Edits to a helical minibinder against FAM136A

The target was FAM136A from Neocopepoda, a small, largely helical protein. Its binding site was a long surface formed mainly by helices, where hydrophobic patches alternated with polar and charged side chains.

Target sequence: MWFRPLLRASLPRLILDTRISPGPTKQANPVMAQESQAKVEKSIKAFINDIDRTHLRSMEQAMHECAAQCCAQKTAPMDEVHGCVENCQKTTLRAQQFVQEELGRFQQSLSQCVMACQDRVKDKVTPESSQNEITQLRGEFETCAIQCCDTNLARLPDIAQKIGVTLKSDKY

The starting binder had 71 residues, arranged as two helices joined by a loop, and its first helix supplied most of the interface.

Starting binder sequence: MAMTENEKEFEESILDFYKLALRIQMIFAKAWMDFYAKNDFGRGHSHSRSRRHFKKALEEAEAALEELEAA

Predicted complex (target, then binder):
Amino acid sequence: MWFRPLLRASLPRLILDTRISPGPTKQANPVMAQESQAKVEKSIKAFINDIDRTHLRSMEQAMHECAAQCCAQKTAPMDEVHGCVENCQKTTLRAQQFVQEELGRFQQSLSQCVMACQDRVKDKVTPESSQNEITQLRGEFETCAIQCCDTNLARLPDIAQKIGVTLKSDKY
Amino acid sequence: MAMTENEKEFEESILDFYKLALRIQMIFAKAWMDFYAKNDFGRGHSHSRSRRHFKKALEEAEAALEELEAA
Repeated sequence: MWFRPLLRASLPRLILDTRISPGPTKQANPVMAQESQAKVEKSIKAFINDIDRTHLRSMEQAMHECAAQCCAQKTAPMDEVHGCVENCQKTTLRAQQFVQEELGRFQQSLSQCVMACQDRVKDKVTPESSQNEITQLRGEFETCAIQCCDTNLARLPDIAQKIGVTLKSDKY
Repeated sequence: MAMTENEKEFEESILDFYKLALRIQMIFAKAWMDFYAKNDFGRGHSHSRSRRHFKKALEEAEAALEELEAA
């Protein structure tokens, strides 16, 4: 669910086509916008890998060791062995679900921030907008969207700390 | 009327951030699909269902991205 709202929150892409006229100045930083996007993507990949290395992987190992012990029971009925194995999964599944929720909130916050940038610029576009005004508005959008990226990326260390504290506390 | 070069640049900038959102979604879907695949004990219908869910989400995001890049 939380993973899908970004897709459903898509997508004024073609709606804006009809109202934009370009402006004359090139104050915008298309290179800076592309660099900001690449930085977000790289940072997200690194963050997921870090959470795996520092928390989820060891929990996953413990889950498999637990399940192996369940299966070593020679006299237990099949139903008891299956229940034992399912019980081994509980902690790891809860942890993974918590991490999913935290990353979903991050994704939604970033998306909402960029969409607010679009809305603000859209409010300034008119059929009479000059070429100068369009270029200015693109620059305003890019500055706003880059700030959204930087602001949300700055939250990742705090999110990582929250994950670490939460997973150690058993309060999730 | 045809779009000017500056109008195209503005629209492309907006689309690039939308494509970023799709790429982030693909990164998450792949990570969670891989997680459920690694931890499938062969009897968990919930693990198989979760894998299919994230596989479908990944495929939908890939298709959306391809459509935007073709335009």

All structures and outcomes here came from computational prediction, and none was measured at the bench. Each mutant carried one edit and was compared with the parent sequence, meaning the best design up to that point. Edits always refer to binder positions.

The N39S mutant ranked level with the parent sequence. Binder Asn39, at the end of the first helix, had hydrogen-bonded to target Glu60 and His64 and rested against Met63. The shorter serine held no lasting contact, and the binder settled differently, with its Phe17 reaching target Cys149 and its Phe28 leaving Ile44. New contacts may have offset the losses. The edit was not kept.

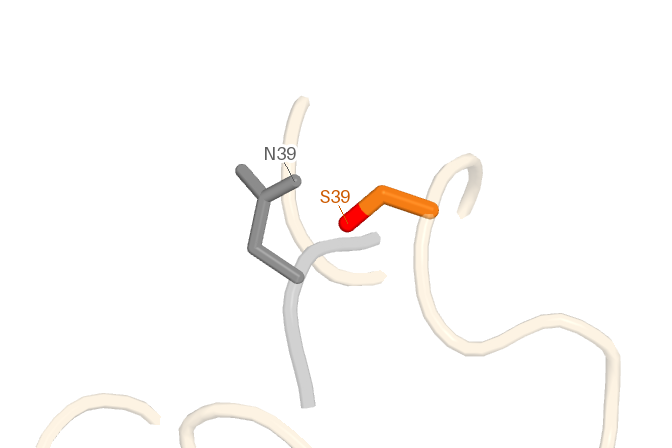
N39S with the old binder overlaid on the new pose and no target residue near enough to draw; in all close-ups the old side chain is gray, the new one orange and target residues blue. These views use one predicted model apiece and draw its polar contacts as dashes; the description keeps to bonds found in a majority of the models.

E67N made no appreciable difference to predicted binding. Neither glutamate nor asparagine engaged the target consistently from this spot late in the binder's second helix, so the charge seemed dispensable. The parent sequence stayed.

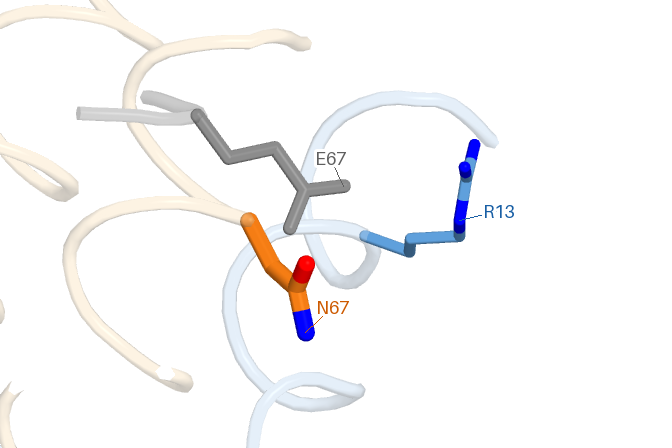
The E67N edit, shown with target Arg13.

With E7D, the ranking again held steady and the edit was set aside. Binder Glu7, early in the first helix, had no regular partner, and aspartate only grazed target Ile134. Shortening an acid at the margin of the site apparently mattered little.

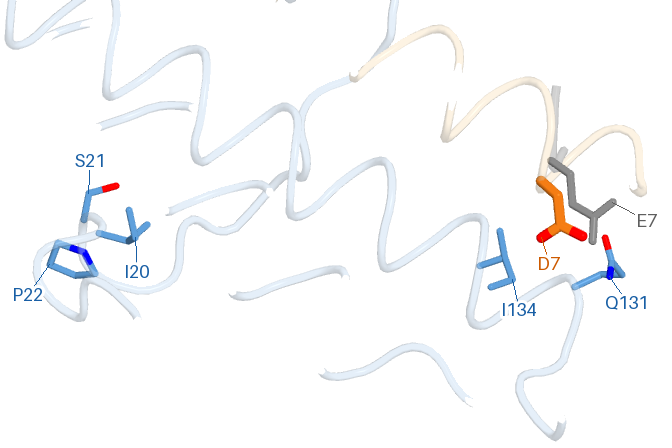
E7D with target Ile20, Ser21, Pro22, Gln131 and Ile134.

The Y18Q mutant performed on a par with the parent sequence in silico and was not retained. The binder's Tyr18 ring had leaned on target Leu11, whereas glutamine merely brushed Gln118. That aromatic contact appeared to contribute little.

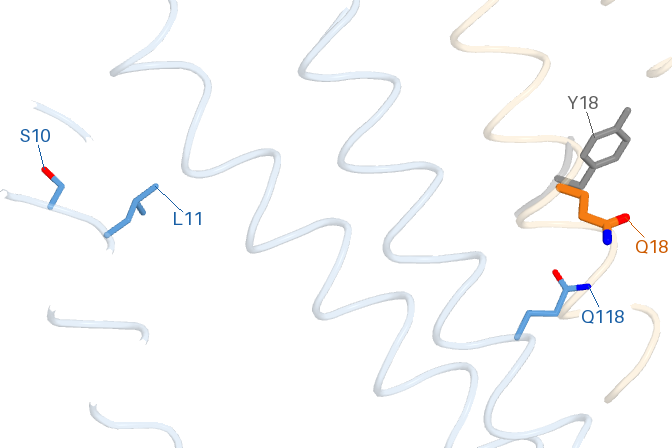
Y18Q alongside target Ser10, Leu11 and Gln118.

A21W made the modelled interaction much weaker. Binder Ala21, midway along the first helix, had sat in light contact with target Gln107. Tryptophan reached target Val114, but the binder moved, losing hydrogen bonds from its Asn6 to target Thr135 and from its Ser13 to target Glu142. The bulky indole probably did not fit without displacing the helix, and alanine stayed.

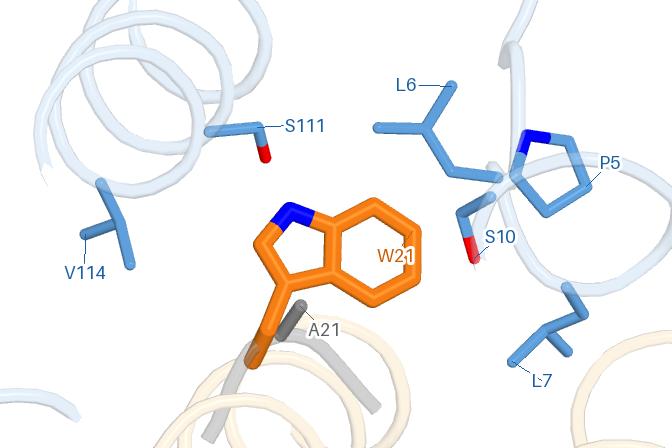
A21W with the old binder overlaid on the new pose, near target Pro5, Leu6, Leu7, Ser111 and Val114.

The F10R mutant ranked far lower than the parent sequence and was dropped. Binder Phe10 had nestled among target Val121, Ile134, Leu137, Arg138 and Phe141. With arginine, no reliable bound arrangement emerged. A likely cause was the cost of burying a positive charge in a mostly hydrophobic pocket, next to the target's own arginine.

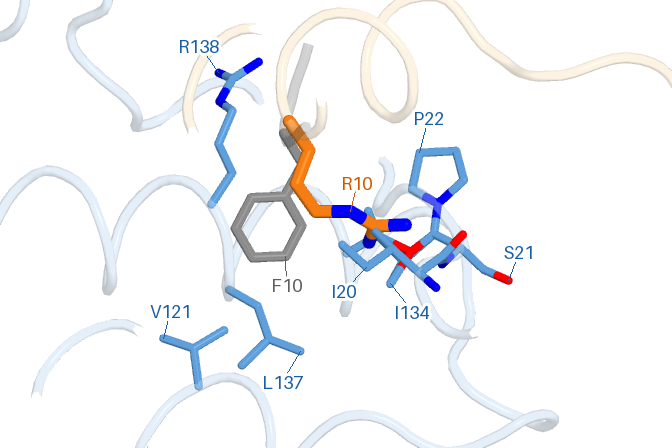
F10R overlaid on the earlier design's pose, among target Val121, Ile134, Leu137 and Arg138.

F35L left predicted binding essentially unchanged. Binder Phe35, late in the first helix, had lain against target Thr92 and Gln96. The smaller leucine only skimmed Asp52 and Gln96, and binder Asn39 lost its hydrogen bonds to target Glu60 and His64. The contacts did not explain why these losses were tolerated. Phenylalanine remained.

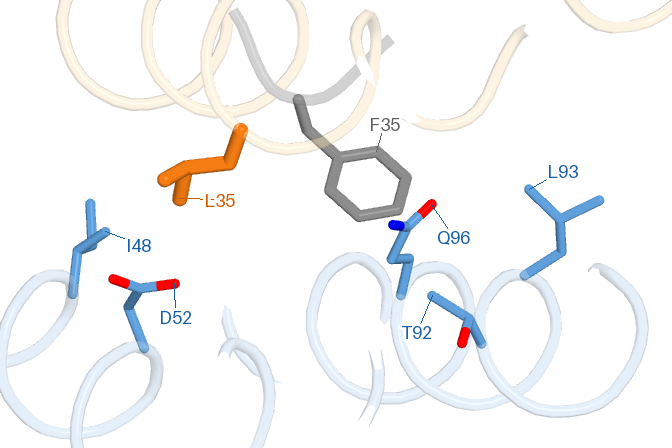
F35L with target Ile48, Asp52, Thr92, Leu93 and Gln96.

The K38D mutant was predicted to bind much worse. Binder Lys38 had formed a salt bridge with target Glu60. Aspartate found no stable partner, the binder changed position, and its Trp32 came away from target Leu103. Placing a negative charge near target Asp52 and Glu60 plausibly turned attraction into repulsion. The edit was discarded.

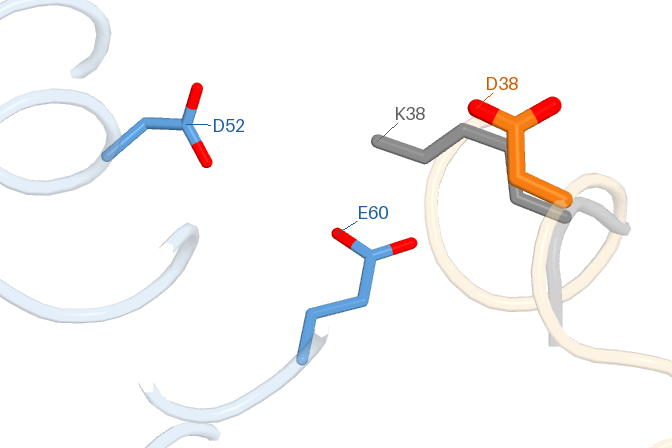
K38D and the target's Asp52 and Glu60.

F17M underperformed by a wide margin in silico. The ring of binder Phe17 had occupied a pocket lined by target Ala33, Gln37, Val114, Phe141 and Ala145, and with methionine the complex could not be placed with confidence. Methionine is hydrophobic too, so the pocket seemed to need the broad, rigid shape of a ring. Phe17 stayed.

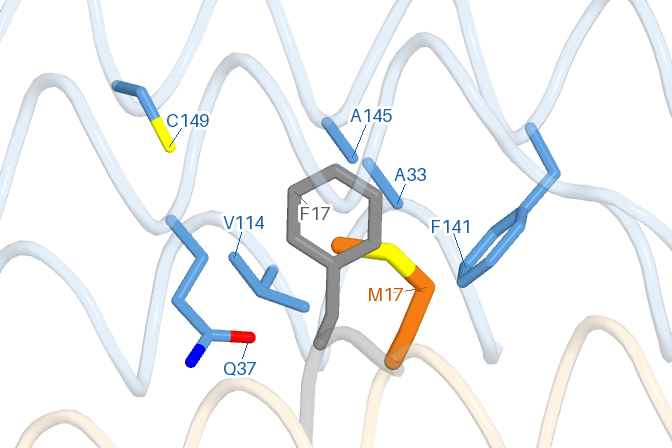
F17M amid target Ala33, Gln37, Val114, Phe141, Ala145 and Cys149.

With S13N, the modelled interaction became far weaker. Binder Ser13, on the helix face between Phe10 and Phe17, had touched target Arg138 and hydrogen-bonded to Glu142. Asparagine bonded to Arg138 instead and met Phe141, but the binder was repositioned, and its Phe28 and Trp32 lost target Gln107 and Leu103, respectively. The larger side chain may have crowded a close approach between helices. It was not kept.

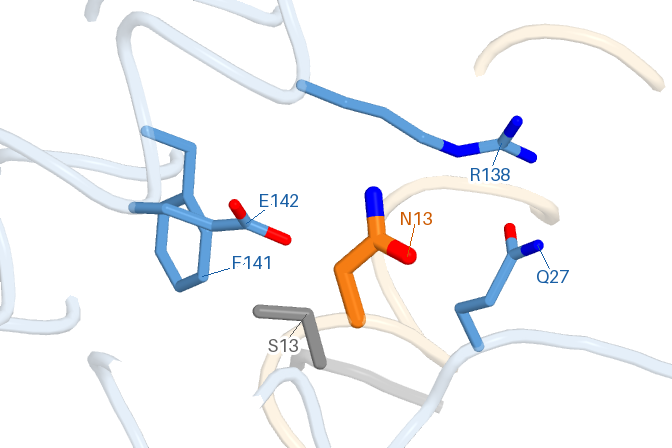
S13N with target Gln27, Arg138, Phe141 and Glu142.

The E11P mutant ranked much lower and was rejected. Binder Glu11 had made no persistent contact with the target, yet proline left the complex without a dependable predicted structure. Proline lacks the backbone amide hydrogen that a helix needs, so it probably distorted the first helix right beside Phe10.

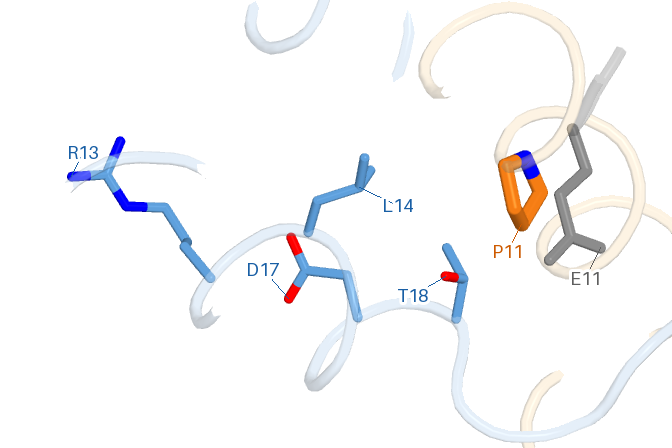
E11P shown with target Arg13, Leu14, Asp17 and Thr18.

The S13A mutant was predicted to bind better. Alanine gave up the serine's hydrogen bond to target Glu142, but still lay against that residue and Arg138, and added contact with Phe141. Elsewhere, binder Lys38 gained a salt bridge to target Asp52, while the salt bridge from binder Glu9 to target Arg138 and the hydrogen bond from binder Asn39 to target Glu60 disappeared. Taken with S13N, this suggested that a small, helix-favoring side chain mattered more here than hydrogen bonding. This mutant became the parent sequence.

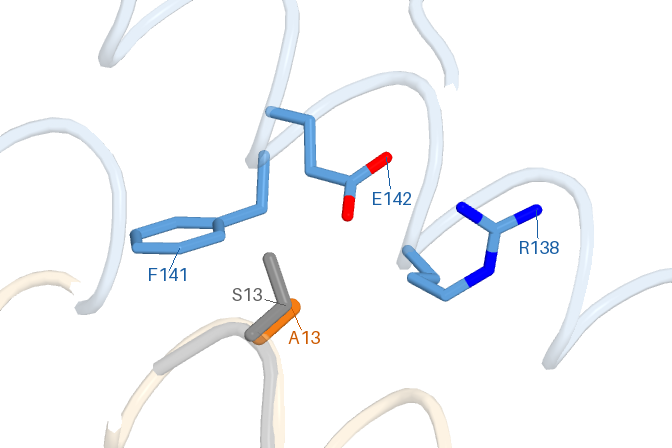
S13A beside target Arg138, Phe141 and Glu142.

D16S, made with Ala13 in place, ranked about even with the parent sequence. Binder Asp16 had only glanced against target Gln37, and serine formed a hydrogen bond to it. An exposed hydrogen bond competes with water, which may be why it brought no clear gain. Aspartate was retained.

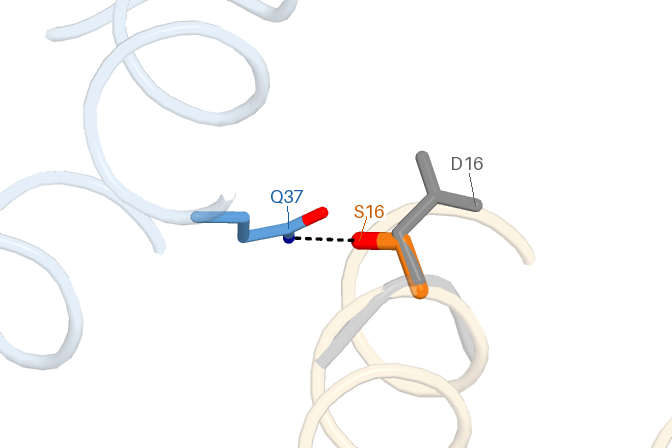
D16S and target Gln37.

F35L, now made on the Ala13 background, greatly underperformed the parent sequence in silico. Here binder Phe35 had reached target Glu60 as well as Thr92 and Gln96. Leucine made only faint contact with Asp52, Leu56 and Gln96, and binder Asn39 lost its bond to target His64. Since the same edit had been neutral earlier, the ring's importance seemed to depend on its surroundings, though the contacts did not fully account for the difference. Phe35 stayed.

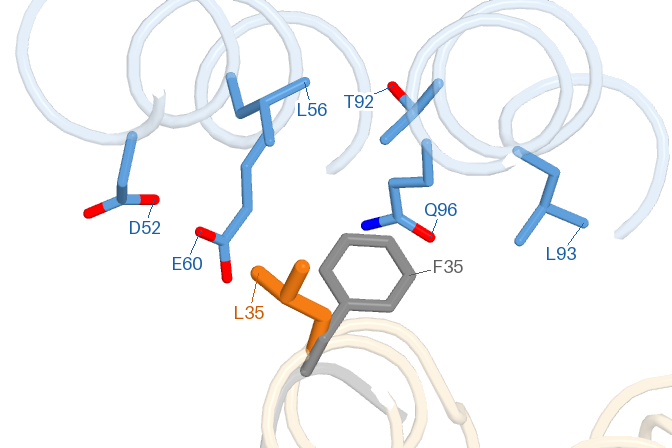
F35L on the Ala13 background, with target Asp52, Leu56, Glu60, Thr92, Leu93 and Gln96.

H47F made the modelled interaction stronger. Binder His47, in the second helix, had rested on target Leu93. Phenylalanine kept that contact and extended to Gln89, while binder Tyr36 gained contacts with target Gln96 and Gln100. A larger, less polar ring probably covered the leucine and the nonpolar part of the glutamine more effectively. The edit joined S13A in the parent sequence.

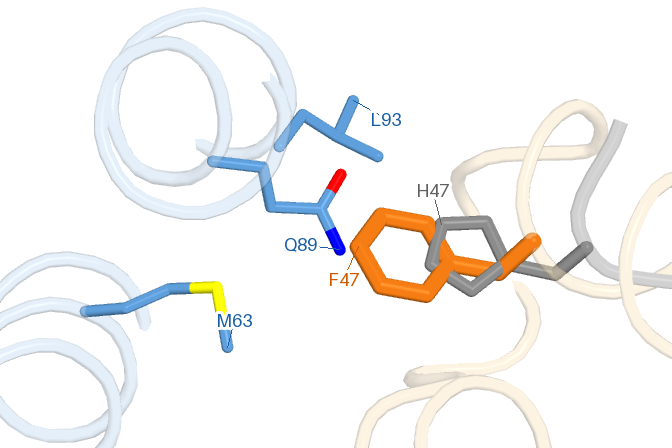
H47F with target Met63, Gln89 and Leu93.

The N6E mutant was predicted to bind about as well as the parent sequence. Binder Asn6, at the start of the first helix, had hydrogen-bonded to target Thr135 and the backbone of Gln131 while touching Ile134. Glutamate lost those bonds but lay against Gln131 and Ile134, which apparently sufficed. The edit was not carried forward.

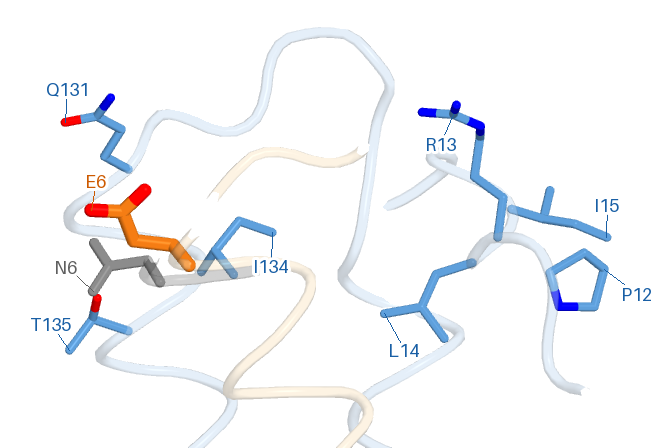
N6E with nearby target residues, including Gln131, Ile134 and Thr135.

E7L did not noticeably move the ranking. Leucine, like the binder glutamate it replaced, made only marginal contact with target Ile134. As with E7D, the position seemed too peripheral for its chemistry to matter, and Glu7 remained.

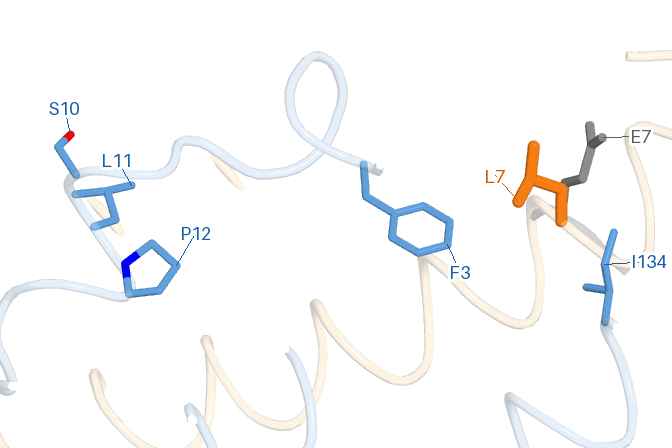
E7L with target Phe3, Ser10, Leu11, Pro12 and Ile134.

The K38R mutant matched the parent sequence in silico and was not adopted. In this comparison binder Lys38 had a salt bridge to target Glu60, and arginine bridged to both Glu60 and Asp52. Together with K38D, this suggested that the positive charge counted for more than the extra pairing.

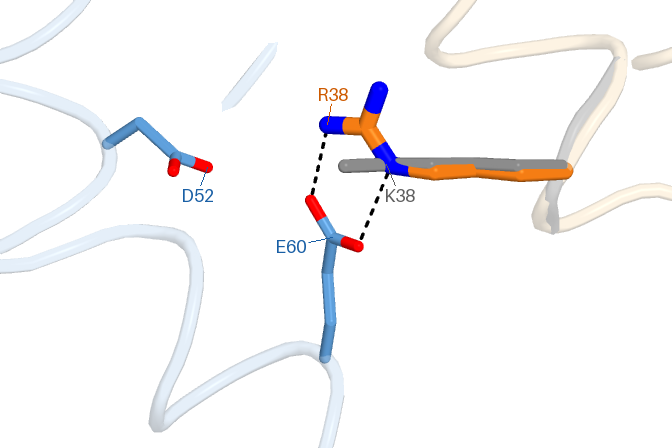
K38R with target Asp52 and Glu60.

The best design overall carried S13A and H47F, ranked far higher than the starting binder, and had a confidently predicted interface.

Final binder sequence: MAMTENEKEFEEAILDFYKLALRIQMIFAKAWMDFYAKNDFGRGHSFSRSRRHFKKALEEAEAALEELEAA

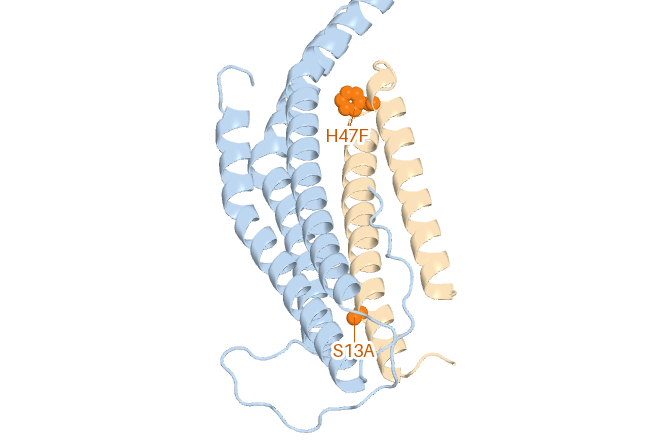
The whole final complex, with the target pale blue, the binder pale orange and the side chains that differ from the start as orange spheres.

For this target, the predictions favored a continuous first helix anchored by binder Phe10, in the pocket around target Val121, Ile134 and Leu137, and Phe17, against target Val114, Phe141 and Ala145. They favored small side chains at binder positions 13 and 21, with alanine the best tried at both. Farther along, they favored phenylalanine at 35 once Ala13 was present, lysine or arginine at 38 facing target Glu60, and phenylalanine at 47 over target Gln89 and Leu93. Binder Ile24, Phe28 and Trp32 covered the hydrophobic middle of the site around target Ile44, Ile48 and Leu103, and loop residue Phe41 met target Met63, Ala67 and Val85, although none of these was edited.

Binder positions 6, 7, 16, 18, 39 and 67 tolerated the edits tried, and adding a polar contact did not by itself raise the ranking. The changes to avoid, by these predictions, were a positive charge at 10, loss of the ring at 17, added bulk at 13 or 21, an acid at 38, and proline within the first helix.